# Nanobody variants against desulfoferrodoxin

The target is desulfoferrodoxin, a non-heme iron protein, from a bacterium of the Terrabacteria group. Its site consists mostly of loops, with neighboring strands, and mixes hydrophobic side chains with polar and charged ones.

Target sequence, possibly one domain of the protein: MKELKFKKCMICGTVVEVLEGNGKLICCGQEMTELVPNSVDASFEKHVPTYEVEGNNIRAKVNHVMESDHYIEWIIVQTEKQVYKVNLKPGDVPELVAPYEKGSIIYAYCNKHGVWKKEVE

Starting nanobody (VHH): QVQLVETGGGLVQPGGSLRLSCTASGFSFSEKDMNWVRQAPGKGLEWLSSIYDDDDETLYADSVKGRFTISRDNAKNTLYLQMNSLQPDDTAVYFCAKFPHGRYDKNPVYWGQGTQVTVSS

This is the structural model for those sequences.
């Protein structure tokens, strides 16, 4: 299963997912920065998603503040053939329920600290 | 009215150092993330570094990591960029900027006027 690739313009905050290809992406006159999961020097406990298996589903969670200037903007669960995404706003509970599949990848995006991931076992 | 004023540019020899300053007024400086961006002659903008409002997280572009250090003094409303091991490719106009974070941050983008850094023999 191919991991999702994300890039961000550090000037305007535009975030994209690259569905296919390795082309150079330019935004605001500069090359976009790849958001490498789990690479930012910040608290892993507050950013790496966790999950619990609930019957045929998982409940993915992020232990993070949800403030207007610092929050988790979205969570994704990627399975072999499907992508489940929740868009979040400040004050929301940062969770996503998706079907359980071994080898799935959970992604979470913090507006300050980038993308974080966890593999479902 | 928001003002961002960069100082500290100048002519320096390769391998040299400079410290840039950016004095901010007209907004709550201590509550905002701040950025350094540069523009080399004939080129687009290049994001260099960000510092978050609580000084617990800094980010760097790969092109400057290990050579440049962003810092801030909230009591003086001043942002700094310490630039070491300067090379001719670092020749550019350097700007401080305030960018919005996420879609719920309604602050506009603010730019300074820039300060020229020239690295040559």
């Amino acid at each position: 299963m191919k991991e999702l690739k994300f890039k961000k313009c550090m000037i305007c905050g535009t975030v994209v997912e690259v569905l296919e290809g390795n082309g150079k992406l330019i935004c605001c006159g500069q090359e976009m920065t790849e958001l490498v999961p789990n690479s930012v020097d910040a608290s892993f406990e507050k950013h790496v998603p966790t999950y619990e298996v609930e019957g045929n589903n998982i409940r993915a969670k992020v232990n993070h503040v949800m403030e207007s200037d610092h929050y988790i903007e979205w969570i994704i669960v990627q399975t072999e053939k499907q992508v489940y995404k929740v868009n979040l706003k400040p004050g929301d509970v940062p969770e996503l329920v998706a079907p359980y599949e071994k080898g799935s990848i959970i992604y979470a995006y913090c507006n300050k600290h980038g993308v974080w991931k966890k593999e479902v076992e | 009215q928001v003002q961002l004023v960069e100082t500290g540019g100048g002519l320096v020899q390769p391998g040299g150092s400079l410290r840039l300053s950016c004095t901010a007024s007209g907004f709550s400086f201590s509550e905002k993330d701040m950025n350094w961006v540069r523009q080399a002659p004939g080129k687009g903008l290049e994001w260099l570094s960000s510092i978050y409002d609580d000084d617990d997280e800094t980010l760097y572009a790969d092109s400057v990591k290990g050579r440049f250090t962003i810092s801030r003094d909230n009591a003086k409303n001043t942002l700094y960029l310490q630039m070491n091991s300067l090379q001719p490719d670092d020749t550019a106009v350097y700007f401080c900027a305030k960018f919005p974070h996420g879609r719920y941050d309604k602050n506009p983008v603010y730019w300074g006027q820039g300060t020229q850094v020239t690295v040559s023999s």

All structures and outcomes here are computed predictions, and none has been measured experimentally. Numbering runs sequentially along each chain rather than by an antibody scheme. Each candidate makes its swaps in the nanobody that is currently the running best and is compared with it; swaps carry forward only where stated.

1. Y52D, in CDR2, leaves the calculation about level. The tyrosine lies against target K112 and H113 and hydrogen-bonds to the K112 backbone. Aspartate instead forms a salt bridge with K112 and a hydrogen bond to H113, while binder E57 loses its H113 contact. The polar gains may offset the lost packing.

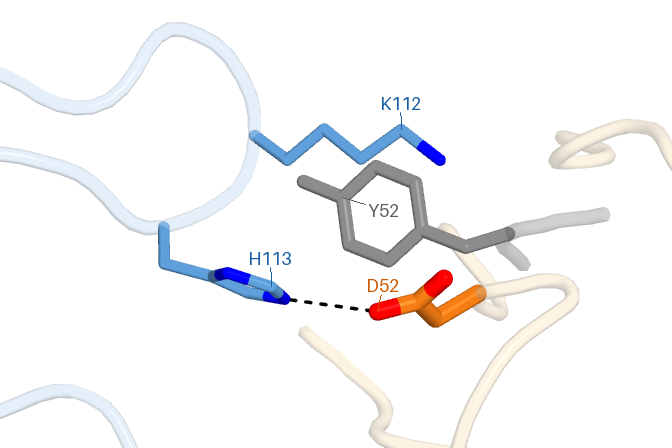
Y52D beside target K112 and H113, with the old side chain gray, the new one orange and target residues blue. Only one of the repeated predictions is pictured each time, with dashes for its possible hydrogen bonds; the discussion ignores those that don't recur across predictions.

2. Y52W and E57P, together in CDR2, are neither favored nor disfavored. Tryptophan still rests on target K112 but gives up the backbone hydrogen bond and the H113 contact. Position 57 moves its contact from target H113 to D41 and A42, and binder D56 takes over at H113, so the exchanges may cancel.

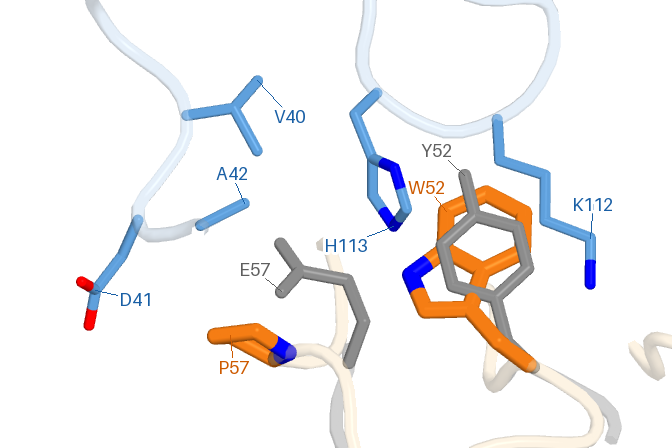
Y52W and E57P with target V40, D41, A42, K112 and H113.

3. F99L, in CDR3, is strongly favored by the calculation and becomes the running best. Phenylalanine sits against target M10 and I11, whereas leucine only grazes them. However, binder V37 now reaches target I11, binder P100 meets C12, and the backbone of binder H101 hydrogen-bonds to N111. The smaller hydrophobic side chain probably lets the surrounding surface settle closer.

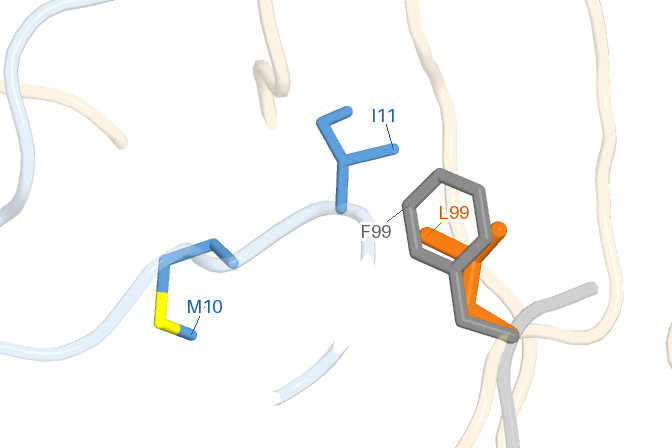
F99L with target M10 and I11.

4. The calculation disfavors Y52R. Arginine contacts and hydrogen-bonds to target H113, but loses tyrosine's hold on target K112 and puts a positive charge near that lysine. Binder E57 also stops resting against H113. Since aspartate is tolerated at this position, charge repulsion is a likely cause.

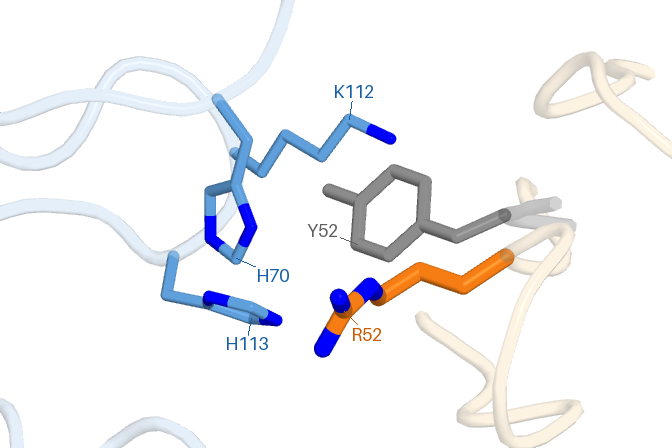
Y52R with target H70, K112 and H113.

5. Y104L, in CDR3, is disfavored. Leucine keeps the packing against target Y71, K89 and P90 but loses the backbone hydrogen bond to Y71. Backbone bonds from binder H101 to target N111 and from binder R103 to Y71 also go, though R103 gains a bond to the target L88 backbone. The loop may shift, but the contacts do not single out a cause.

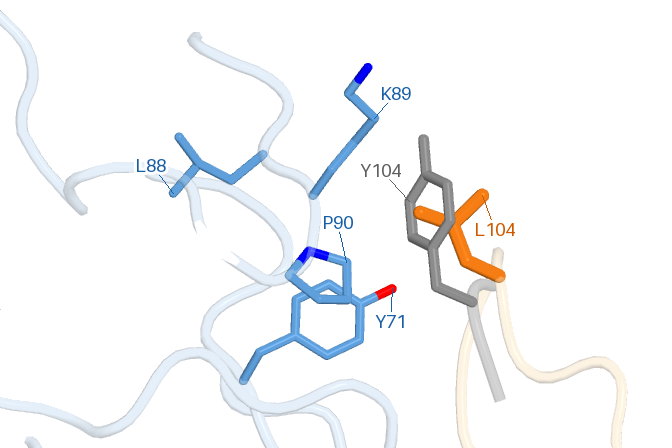
Y104L with target Y71, L88, K89 and P90.

6. D54E, in CDR2, makes little difference to the calculation. Aspartate's hydrogen bond to target H70 disappears, the longer glutamate approaches the target's acidic E67 and D69, and binder Y52 loses contact with H113. These changes look unhelpful and do not explain the even result.

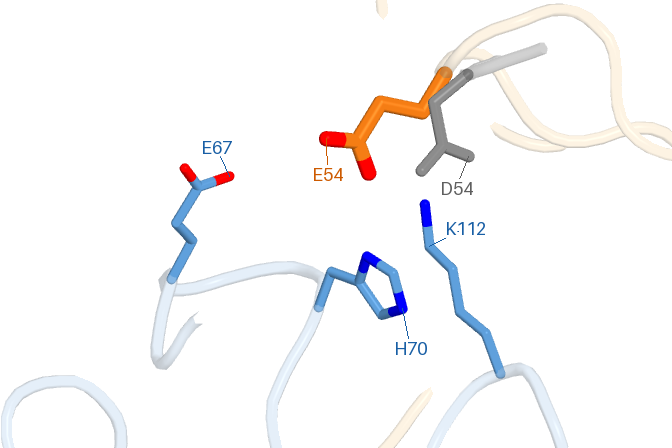
D54E with target E67, H70 and K112.

7. The calculation is indifferent to D53I, in CDR2. Aspartate forms a salt bridge with target K112 but also sits near the negative D69; isoleucine only brushes both. Binder R103 loses a backbone bond to target E73. Removing an attraction along with a repulsion may roughly balance out.

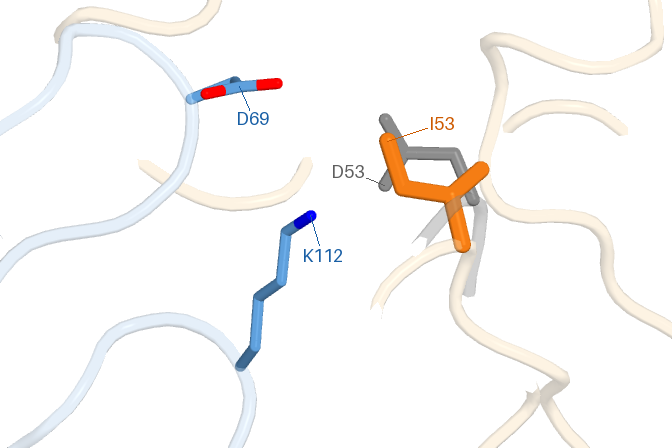
D53I with target D69 and K112.

8. D53S in CDR2 with H101N in CDR3 is favored, and both swaps enter the running best. Serine gives up the salt bridge to target K112 and removes the like charge near D69. Asparagine keeps the backbone bond to target N111 and adds side-chain hydrogen bonds to K8 and the N111 backbone. Those bonds plausibly help, but neither swap is tested alone.

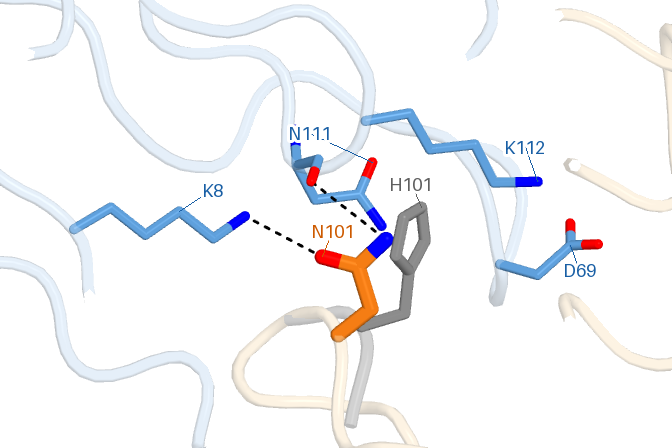
H101N with target K8, D69, N111 and K112.

9. Y52F is favored by the calculation and is carried forward. Removing the hydroxyl removes the hydrogen bond to the target K112 backbone, but the ring now lies against both K112 and H113, where tyrosine in the preceding running best engages only K112. Without a hydroxyl to satisfy, the ring may seat more comfortably.

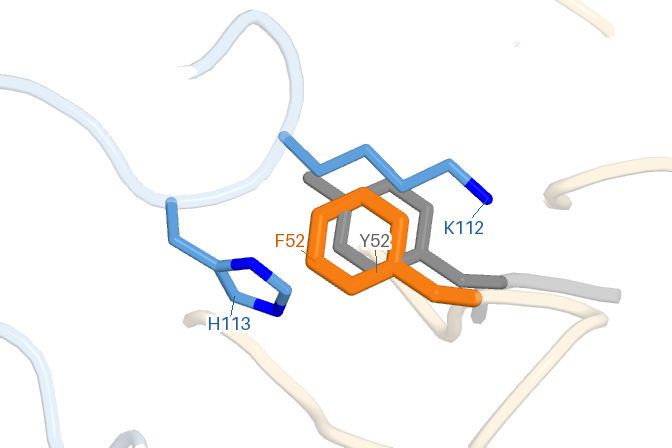
Y52F with target K112 and H113.

10. Y104H comes out about even with the running best. Histidine preserves the backbone bond to target Y71 and the packing against Y71, K89 and P90. A smaller aromatic ring appears able to do the same job.

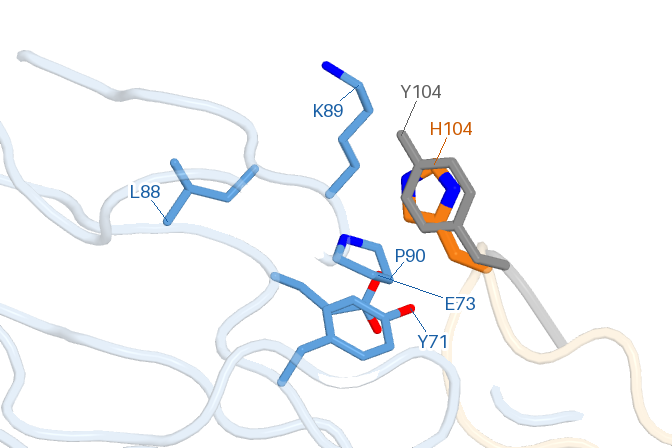
Y104H with target Y71, E73, L88, K89 and P90.

11. F52D and D54W, paired in CDR2, are disfavored. Position 52 keeps its contact with target K112 but loses H113. Tryptophan at 54 trades a hydrogen bond to target H70 and a salt bridge with K112 for glancing contacts, and binder N101 rearranges its hydrogen bonds, losing target K8. A looser hold around K112 may be responsible, though the cost cannot be assigned to either swap.

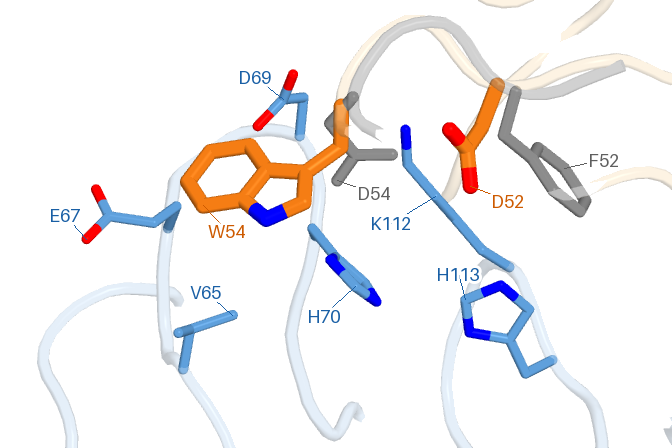
F52D and D54W with target V65, E67, D69, H70, K112 and H113.

12. N101G with R103P, both in CDR3, draws no clear preference from the calculation. Glycine retains the backbone bond to target N111 but lacks asparagine's side-chain bonds. Proline loses arginine's salt bridge with target E73 and its backbone bonds to Y71 and E73, and binder Y104 loses its bond to Y71. The contacts do not explain why so much loss is tolerated.

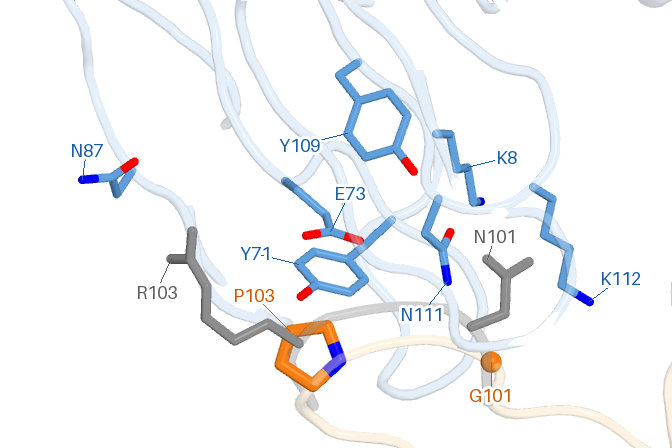
N101G and R103P with target K8, Y71, E73, N111 and nearby residues.

13. D33E, in CDR1, is disfavored by the calculation. Aspartate nestles against target K112 in a salt bridge, while glutamate finds no lasting contact. Binder E57 and L59 also come away from target A42 and V40, respectively. With the charge unchanged, the extra length is the likely problem.

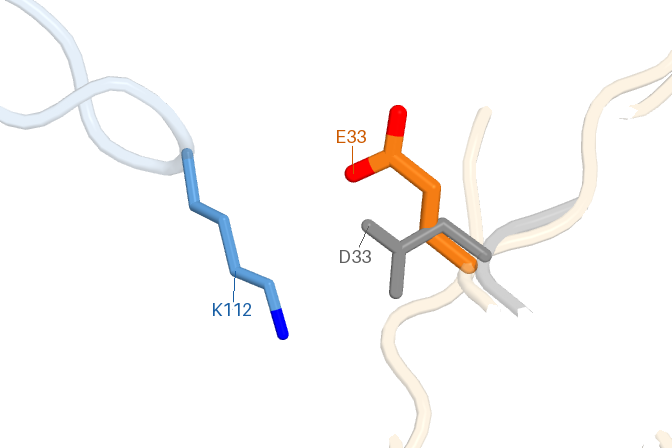
D33E with target K112.

14. Y104D leaves the prediction essentially unchanged. Aspartate only skims target Y71, K89 and P90 and loses the backbone bond to Y71, while binder N101 loses its backbone bond to target N111. New hydrogen bonds from binder R103 to the backbones of target E73 and L88 may compensate.

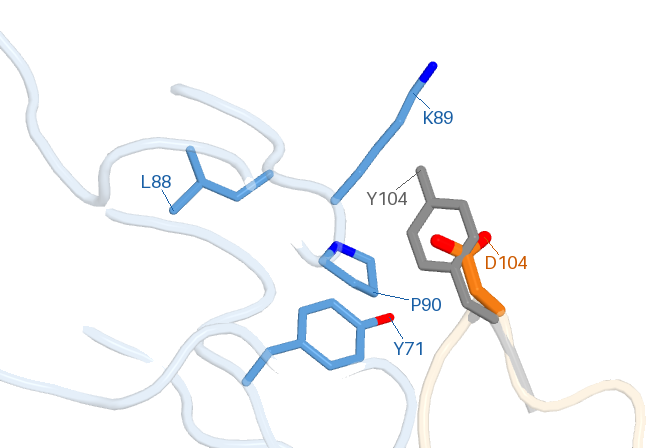
Y104D with target Y71, L88, K89 and P90.

15. E57L, in CDR2, is neither favored nor disfavored. Glutamate touches target A42 and hydrogen-bonds to H113, whereas leucine lies against V40, A42 and H113. Broader nonpolar contact seems to make up for the lost bond.

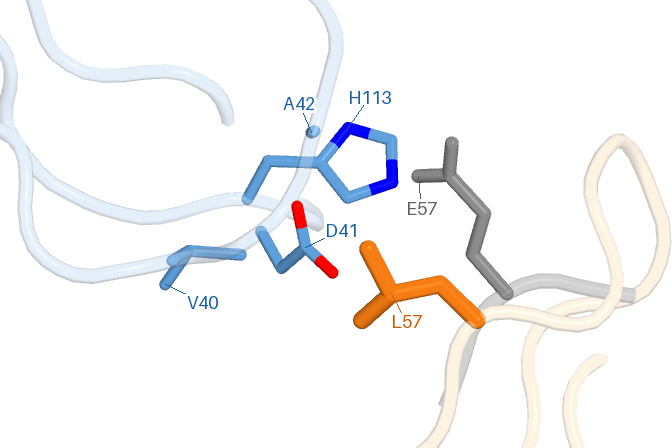
E57L with target V40, D41, A42 and H113.

16. The calculation strongly disfavors P100R, in CDR3. Proline rests against target C12, but arginine finds no stable partner. Binder N101 loses its side-chain bonds to target K8 and N111, and binder R103 its backbone bond to Y71. Candidate 12 tolerates losing those bonds, so the cost more likely comes from replacing a compact, rigid residue with a long, charged one.

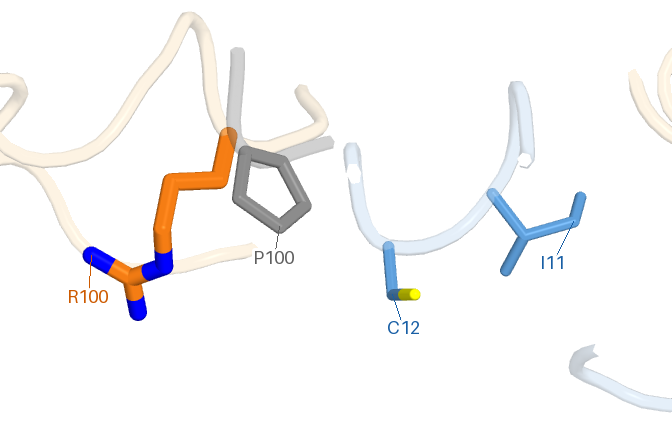
P100R with target I11 and C12.

The overall best is candidate 9, which carries Y52F, D53S, F99L and H101N. The calculation strongly favors it over the start and models its interface with confidence.

Final sequence: QVQLVETGGGLVQPGGSLRLSCTASGFSFSEKDMNWVRQAPGKGLEWLSSIFSDDDETLYADSVKGRFTISRDNAKNTLYLQMNSLQPDDTAVYFCAKLPNGRYDKNPVYWGQGTQVTVSS

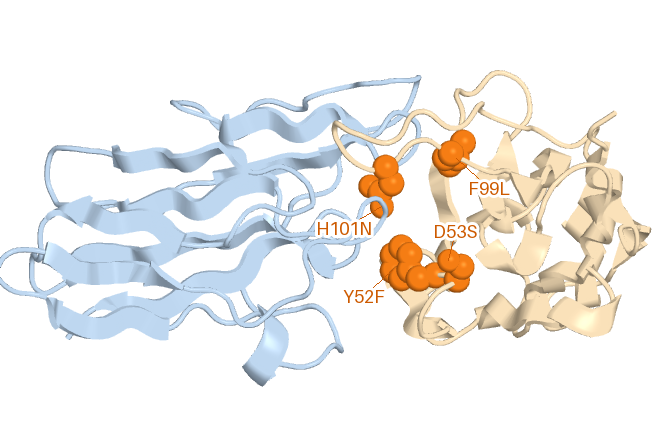
The whole final complex, with the target pale blue, the binder pale orange and the side chains that differ from the start as orange spheres.

Against this target, the predictions favor a close hydrophobic fit over M10, I11 and C12. The binder supplies it with framework V37, L45 and W47, leucine rather than phenylalanine at 99, and proline at 100. Around target K112 and H113, they favor a short acidic side chain at binder position 33 and phenylalanine at 52, with binder D54 also pairing with the lysine. Serine at 53 and asparagine at 101 are favored as a pair.

Binder positions 57, 101 and 103 contact the target but tolerate quite different side chains in the combinations tried, and 104 accepts tyrosine, histidine or aspartate. The predictions argue most strongly against arginine at 100, and also against arginine at 52, glutamate at 33, leucine at 104, and aspartate at 52 combined with tryptophan at 54.